# Reading a minibinder interface with a DUF4332 protein

The target is a DUF4332 domain-containing protein, possibly just one domain of it.

Target sequence: MTYPLSQIDGLGPLAAAKLKAQGIRTTETLLERAGTYKGRKELATTTGLCEKQILVWANIADCMRIKGMGRARAELIRAAGVATVREFALRNPTRLAQAMAEANAKRKLVRVLPSEKSVGQLIERAKKLPLKISY

Starting minibinder: NKELRRVRREMRRVEREMDELFEDFERQEDEILASGEASIEEYVAFVRAFPAEYSELQDELDELEELEVALQ

Modelled complex:
Amino acid sequence: MTYPLSQIDGLGPLAAAKLKAQGIRTTETLLERAGTYKGRKELATTTGLCEKQILVWANIADCMRIKGMGRARAELIRAAGVATVREFALRNPTRLAQAMAEANAKRKLVRVLPSEKSVGQLIERAKKLPLKISY
Amino acid sequence: NKELRRVRREMRRVEREMDELFEDFERQEDEILASGEASIEEYVAFVRAFPAEYSELQDELDELEELEVALQ
């Protein structure tokens, strides 16, 4: 599913405006343009945005490709210590669901906490995604 | 399963509404940019005003997805 840039945690309106000036309006396009090292370096040069920050936003956009993930759940898994789709795909569903519940108790990031079964399904979907980020 | 099909139909409805809100936002953004009259501050304010309704629909979709999981 494709999302507006405003749905990426930490990507503010000024950063969004700079990316849009480069033709990037969505999570899908951001991932396409910022998925490679060369692409991130080029974007950093043309936008003045930090290359490492662009990589963080690209990884968030990458996670949001997972059906059922969305903005709030992507923020929640990051709060639970998962930075990338590859890391997410390797997590144990039971342990991750616990970490997510703990993070949500502290920060109230989602209204509807995903069940352990839902976390397991999201992990299986993540394993099937074609790789889009290279370093 | 009748209940599962109902839930999936409702999920598709919510997804279409989210797509419509995003398309409307993009159309308004294009109008602002085409006018050339908006200041940087006005543009930033427009981007920040993206409808809270989008977030409410996402929450509704999350609720439906948990219900779908429970019915499988």

Nothing here is measured in a lab: every structure and every outcome is a computed prediction.

## 1. Glu26Asp, Glu29Asp, Tyr43Glu, Tyr54Phe

What would you predict these edits do to target engagement? Probably weaken it, so the starting design remains the parent sequence. Binder Asp26 and Glu43 gain salt bridges to target Arg25 and Lys20 respectively, while Asp29 loses its bridge to Arg25. On the binder's second helix, Phe54 trades target Pro4 for Met1 and Tyr3, and Val47 leaves target Pro13. The lost packing may outweigh the new charge pairs.

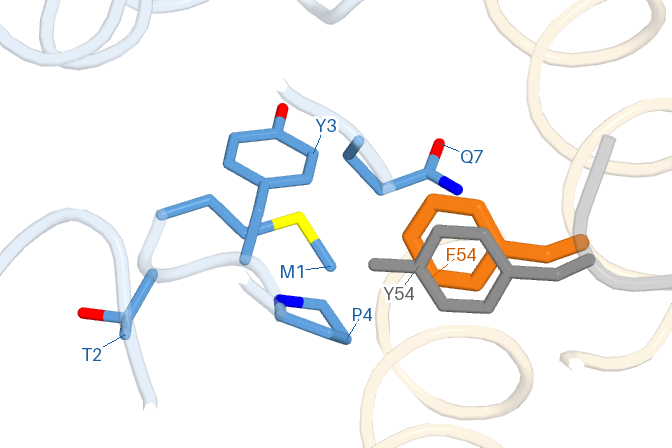
Tyr54Phe beside target Met1, Tyr3, Pro4 and Gln7, with the old side chain gray, the new one orange and target residues blue. Dashes in these pictures mark polar contacts in a single prediction; the description keeps to bonds found in a majority of the models.

## 2. Phe50Leu, Glu63Phe, Glu66Asn

Could we order this candidate without worrying about losing binding? No, binding likely drops, and we discard it. No reliable bound structure emerges. In the parent sequence, Phe50 rests on target Pro4, while Glu63 and Glu66 pair with target Arg111 and Arg73. Removing two acids opposite arginines is a plausible cause.

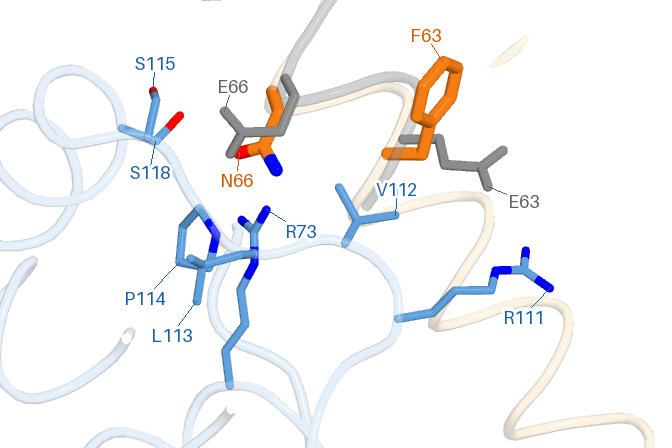
Glu66Asn and Glu63Phe, overlaid on the parent's pose, near target Arg73, Arg111 and Ser115.

## 3. Arg48Leu, Phe50Leu, Asp62Leu, Glu65Asp

How would you sum up this candidate's binding? Predicted to be about the same, so the parent sequence stays. Binder Leu48 settles against target Pro13, and Leu50 still covers target Pro4. Leu62 touches target Arg73 but cannot form a salt bridge, whereas Asp65 keeps one. Leucine at 50 is apparently tolerable in this company.

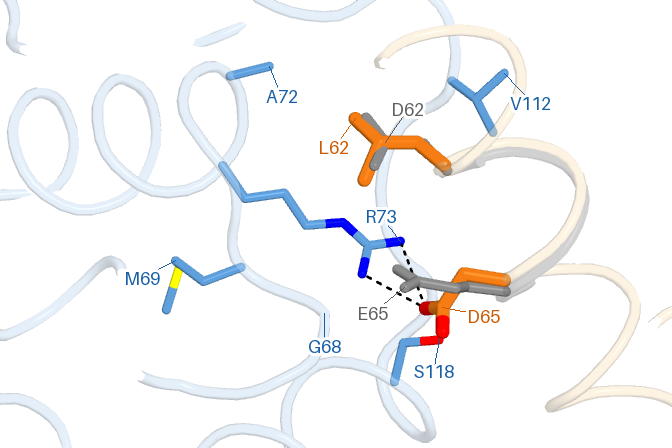
Asp62Leu and Glu65Asp near target Gly68 and Arg73.

## 4. Phe22His, Ser55Asp, Asp59Glu

Which way, if any, would these edits move binding? Neither way appreciably, by prediction, and they are not kept. In the binder's first helix, His22 holds target Pro4 but lets go of Tyr3 and Thr26. Binder Asp55 adds a salt bridge to target Arg71, and Glu59 preserves one to Arg111. Gain and loss may cancel.

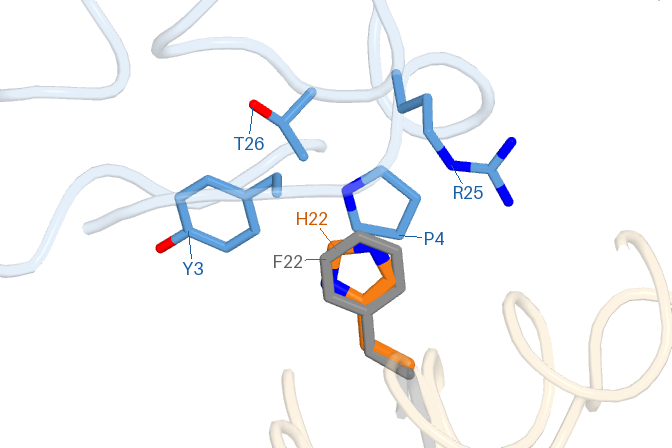
Phe22His beside target Tyr3, Pro4 and Thr26.

## 5. Glu65Arg

Does this edit damage the interface? No, binding likely holds, though the edit is not adopted. Binder Arg65 gives up the salt bridge with target Arg73, placing like charges close together, but hydrogen-bonds to the backbone of target Gly68. Either that bond compensates or the bridge matters little here.

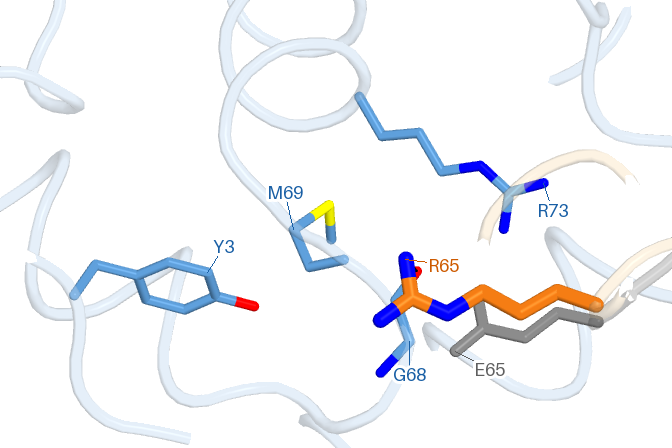
Glu65Arg near target Gly68 and Arg73.

## 6. Glu29Asp

What do you expect this edit to do to engagement? Probably very little, and the parent sequence stands. The shorter acid still reaches target Lys20 and Arg25, although binder Asp59 loses its bridge to target Arg111. This edit alone therefore seems unlikely to explain the first candidate's decline.

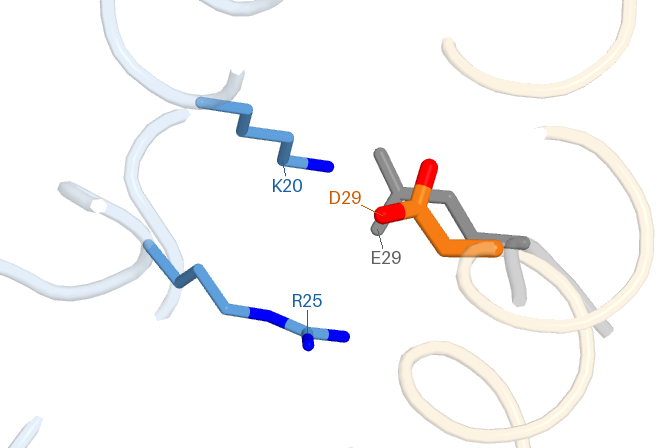
Glu29Asp with target Lys20 and Arg25.

## 7. Asp30Ala, Phe50Tyr, Gln58Asp, Asp62Glu

Is this candidate safe to order without losing binding? No, binding likely falls sharply, and it is rejected. The complex cannot be modelled with confidence. Binder Ala30 cannot maintain the salt bridge to target Arg25, and Tyr50 adds a hydroxyl to the ring facing target Pro4. Either could hurt, as could the edits at 58 and 62, near target Arg71 and Arg73.

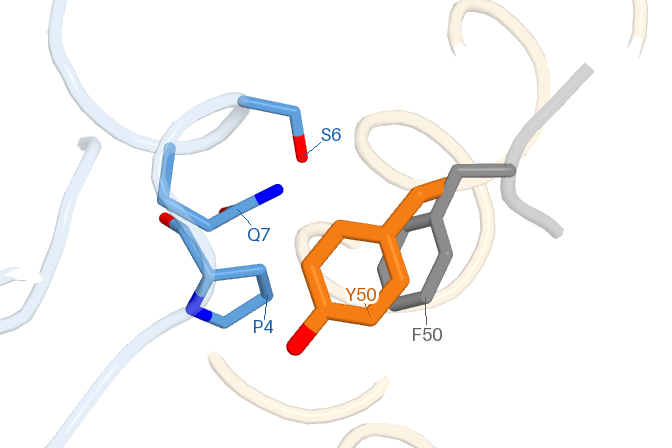
Phe50Tyr, overlaid on the parent's pose, near target Pro4, Ser6 and Gln7.

## 8. Arg48Asn, Pro51Lys, Glu65Asp

What is the binding consequence of these edits, in brief? Greatly enhanced binding is predicted, and this becomes the parent sequence. Binder Asn48 only grazes target Pro13, Lys51 brushes target Ser6, Gln7 and Arg71, and Asp65 keeps the Arg73 bridge. Binder Asp30 gains a bridge to target Lys20, and Ser55 a hydrogen bond to Arg71.

The edited residues' contacts hardly explain so large a gain. Proline disrupts helical hydrogen bonding, so replacing it may steady the second helix, but no candidate tests that alone.

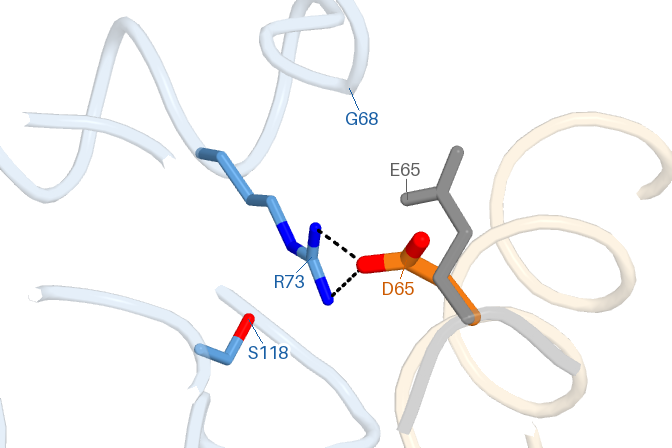
Glu65Asp near target Gly68, Arg73 and Ser118.

## 9. Ile40Glu

In what direction, if any, does this edit shift binding? Upward, by prediction, and it joins the parent sequence. Binder Ile40 scarcely reaches target Leu14, whereas Glu40 packs against it, presumably through its methylene groups. Binder Val44 also gains Leu14, Lys51 meets target Ser6, and Ser55 bonds to target Gln7. Bridges to target Lys20 and Arg73 are lost, so the benefit may lie in how the helix sits.

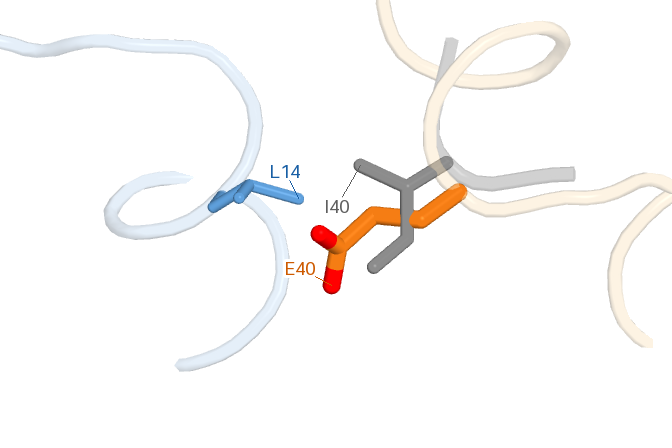
Ile40Glu beside target Leu14.

## 10. Phe22Ile, Asp30His, Val44Ala, Asp62Ser

Would these edits harm the interface? Yes, binding likely suffers badly, so they are dropped. No dependable bound arrangement is found. In the parent sequence, Phe22 covers target Pro4 and Thr26, Asp30 pairs with Arg25, Val44 touches Pro13 and Leu14, and Asp62 lies against Arg73. Altering all these supports together may be too much.

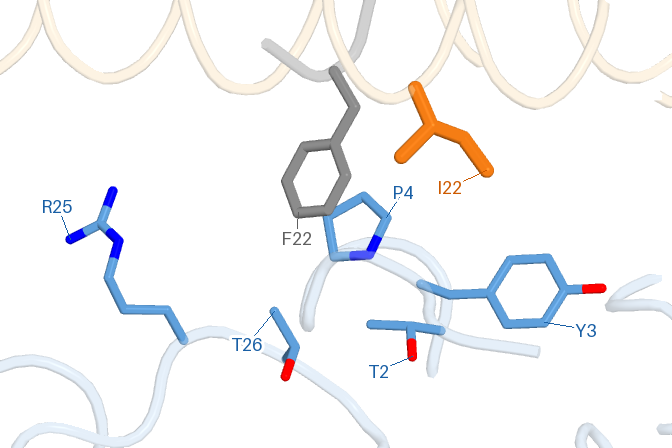
Phe22Ile near target Pro4, Arg25 and Thr26.

## 11. Glu66Asp

What is your forecast for engagement after this edit? Probably no change, and the parent sequence is retained. Binder Asp66 loses the bridge to target Arg73 and the packing on Val112 and Pro114, yet keeps its hydrogen bonds to Ser115 and Ser118. Those bonds look like this position's main job, although binder Asp65's new bridge to target Arg125 may compensate.

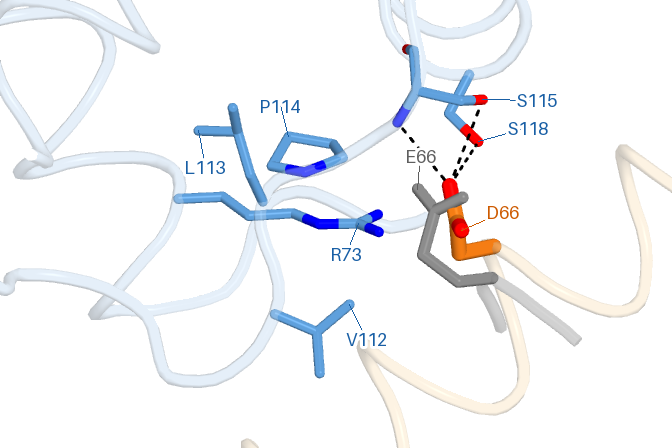
Glu66Asp near target Arg73, Ser115 and Ser118.

## 12. Phe50Glu, Ser55Ala, Glu66Leu

Can we order this one with no fear for binding? No, a steep drop is likely, and we set it aside. Binder Leu66 touches target Val112 and Pro114 but loses the serine hydrogen bonds and the Arg73 bridge. Ala55 loses its bonds to target Gln7 and Arg71. Glu50 bonds to target Ser6 but puts a charge against nonpolar Pro4. Each is a plausible cost.

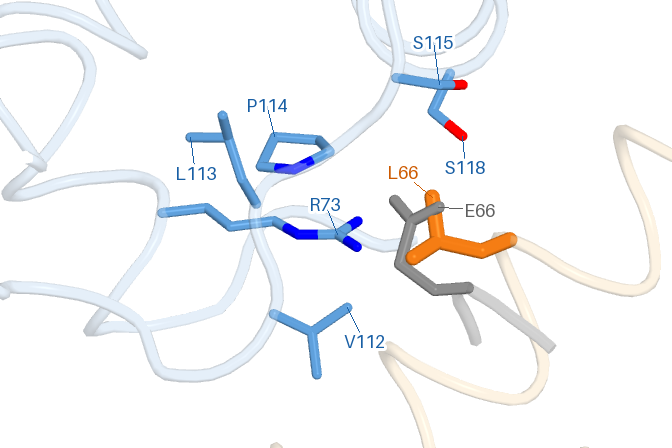
Glu66Leu near target Val112, Pro114, Ser115 and Ser118.

## 13. Phe50Tyr, Gln58Glu, Glu63Asp

How would you summarise the effect on binding? Much reduced, by prediction, so the parent sequence stays. Binder Glu58 gains a bridge to target Arg71 and bonds to the nearby backbone, and Tyr50 adds target Gln7. However, Asp63 loses target Val112 while keeping Arg111, Val44 leaves Leu14, and Tyr54 leaves Pro4. Again, new polar contacts may not repay lost packing.

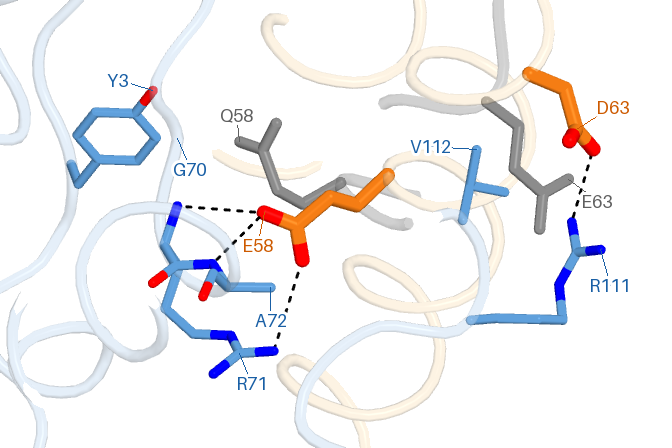
Gln58Glu and Glu63Asp near target Arg71, Ala72, Arg111 and Val112.

## 14. Phe22Tyr, Tyr54Met, Ser55Gln, Gln72Tyr

Where, if anywhere, do these edits take binding? Far downward in the prediction, and none is kept. Binder Tyr22 shifts from target Thr26 toward Thr2 and Tyr3. Met54 loses target Pro4 and only skims Gln7, while Gln55 bonds to Arg71 alone. At the binder's tip, Tyr72 loses hydrogen bonds to target Lys117 and Gln121. Losing the ring at 54 is one suspect among several.

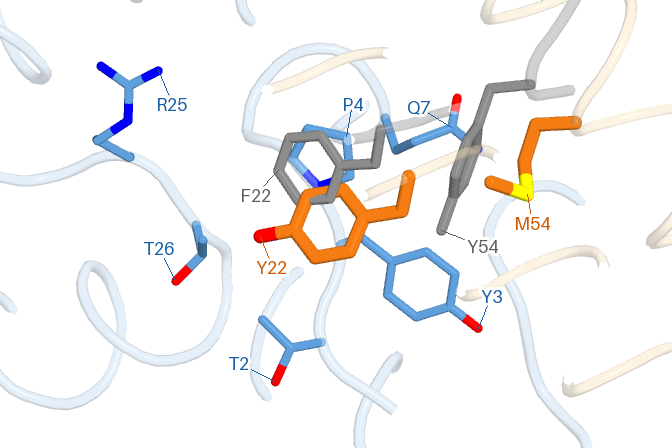
Phe22Tyr and Tyr54Met near target Tyr3, Pro4, Gln7 and Thr26.

## 15. Glu29Ser, Gln58Ser, Glu66Asp, Ala70Asn

Can you tell whether these edits hurt the interface? They likely benefit binding, and this becomes the parent sequence. Binder Asn70 adds a hydrogen bond to target Ser115, beside those Asp66 retains. Ser29 replaces a salt bridge to target Lys20 with a hydrogen bond, and binder Glu26 picks up that bridge. Ser58 loosens contact with target Gly70. Glu66Asp alone is neutral, which suggests the other edits or the combination matter.

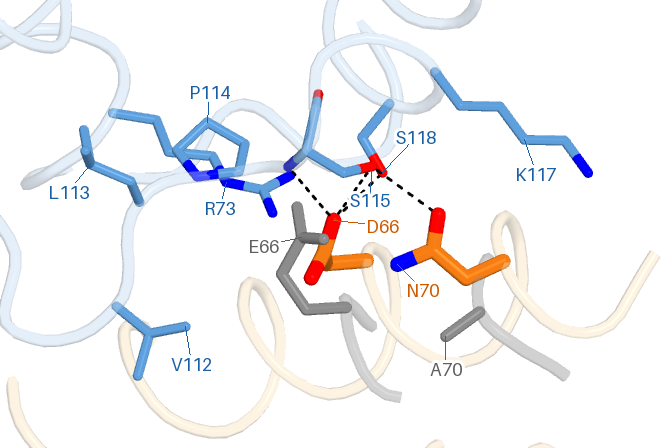
Glu66Asp and Ala70Asn near target Ser115, Lys117 and Ser118.

## 16. Phe22Met, Ser29Lys, Leu33Asn

What should we predict for engagement here? Probably much weaker engagement, so the candidate is discarded. Binder Lys29 brings positive charge close to target Lys20 and Arg25, and Asp30 loses its Arg25 bridge. Met22 keeps target Pro4 but loses Thr26, while Asn33 makes no lasting contact. Repulsion is a reasonable explanation, though it is not tested alone.

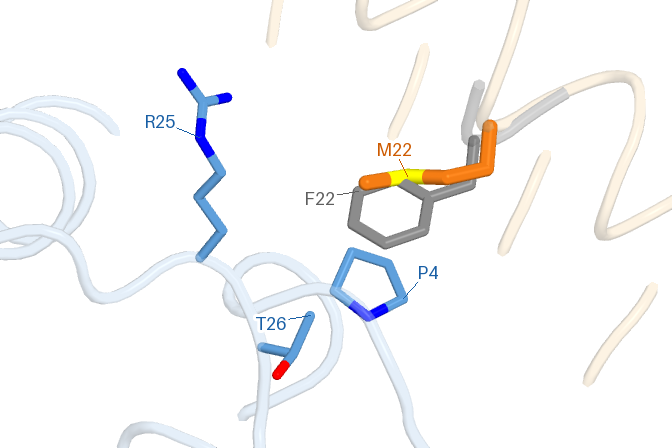
Phe22Met beside target Pro4, Arg25 and Thr26.

## 17. Val44Ala, Asp59Ser, Asp65Met

Could we order these edits and count on keeping binding? No, it likely drops a long way, and the parent sequence stands. Binder Ala44 no longer reaches target Leu14, and Ser59 loses a bridge to target Arg71. Met65 packs on target Lys67 and Gly68 but forfeits bridges to Lys67, Arg73 and Arg125. Since Arg65 is tolerated in the starting design, we cannot simply blame the missing acid at 65.

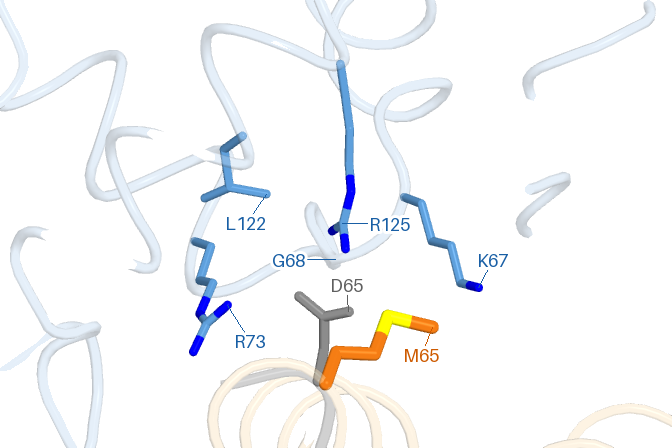
Asp65Met near target Lys67, Gly68, Arg73 and Arg125.

## 18. Glu56Lys

In short, what does this edit mean for binding? It is predicted to be essentially unaltered, and the edit is not taken up. Binder Lys56 loses the bridge to target Arg111 and finds no steady partner. That bridge appears dispensable, perhaps because binder Glu63 also pairs with Arg111.

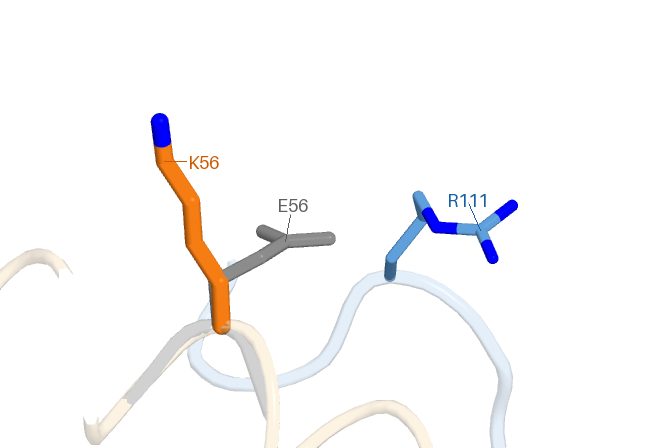
Glu56Lys near target Arg111.

## 19. Asp30Tyr, Val44Ile, Val69Gln

Do these edits move binding, and which way? Downward, by prediction, so they are not kept. Binder Tyr30 loses the bridges to target Lys20 and Arg25. Ile44 preserves packing on target Pro13 and Leu14, while Gln69 keeps its backbone bond to target Lys117 but stops packing against it. The missing acid is a plausible cause, as every candidate replacing Asp30 fares worse.

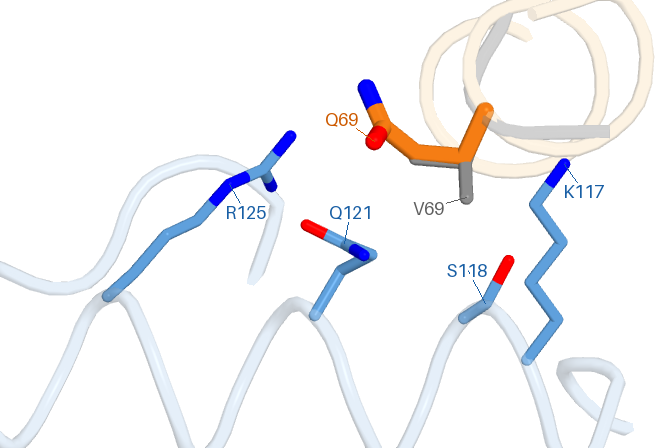
Val69Gln near target Lys117 and Gln121.

## What this target wants

The best design is candidate 15, which also carries the edits of candidates 8 and 9. Its interface is modelled confidently, and its predicted binding is far better than the starting design's.

Final sequence: NKELRRVRREMRRVEREMDELFEDFERQSDEILASGEASEEEYVAFVNAFKAEYSELSDELDELDDLEVNLQ

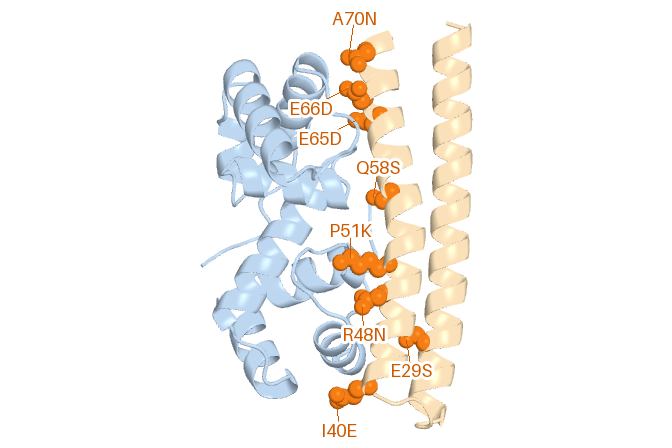
The final complex, with the target pale blue, the binder pale orange and side chains that differ from the start as orange spheres.

The predictions favor rings at binder positions 22 and 54 and a nonpolar side chain at 50, all meeting target Pro4, with Val44 and Val47 against target Pro13. They also favor Glu40 beside target Leu14, the one gain traced to a single edit, and a second helix without Pro51, though that is an inference from grouped edits.

Around this packing, they favor acids facing the target's positive charges: binder Asp30 at Lys20 and Arg25, Glu63 at Arg111, and Asp65 among Lys67, Arg73 and Arg125. Binder position 66 suits either acid, bonding to target Ser115 and Ser118, with Asn70 alongside. Some bridges are expendable, since charge reversal alone at 56 or 65 changes little.

The edits to avoid are those that accompany predicted losses, always in combination: lysine at binder position 29, replacing Asp30 or Tyr54, alanine at 44, tyrosine or glutamate at 50, and an uncharged residue at 66.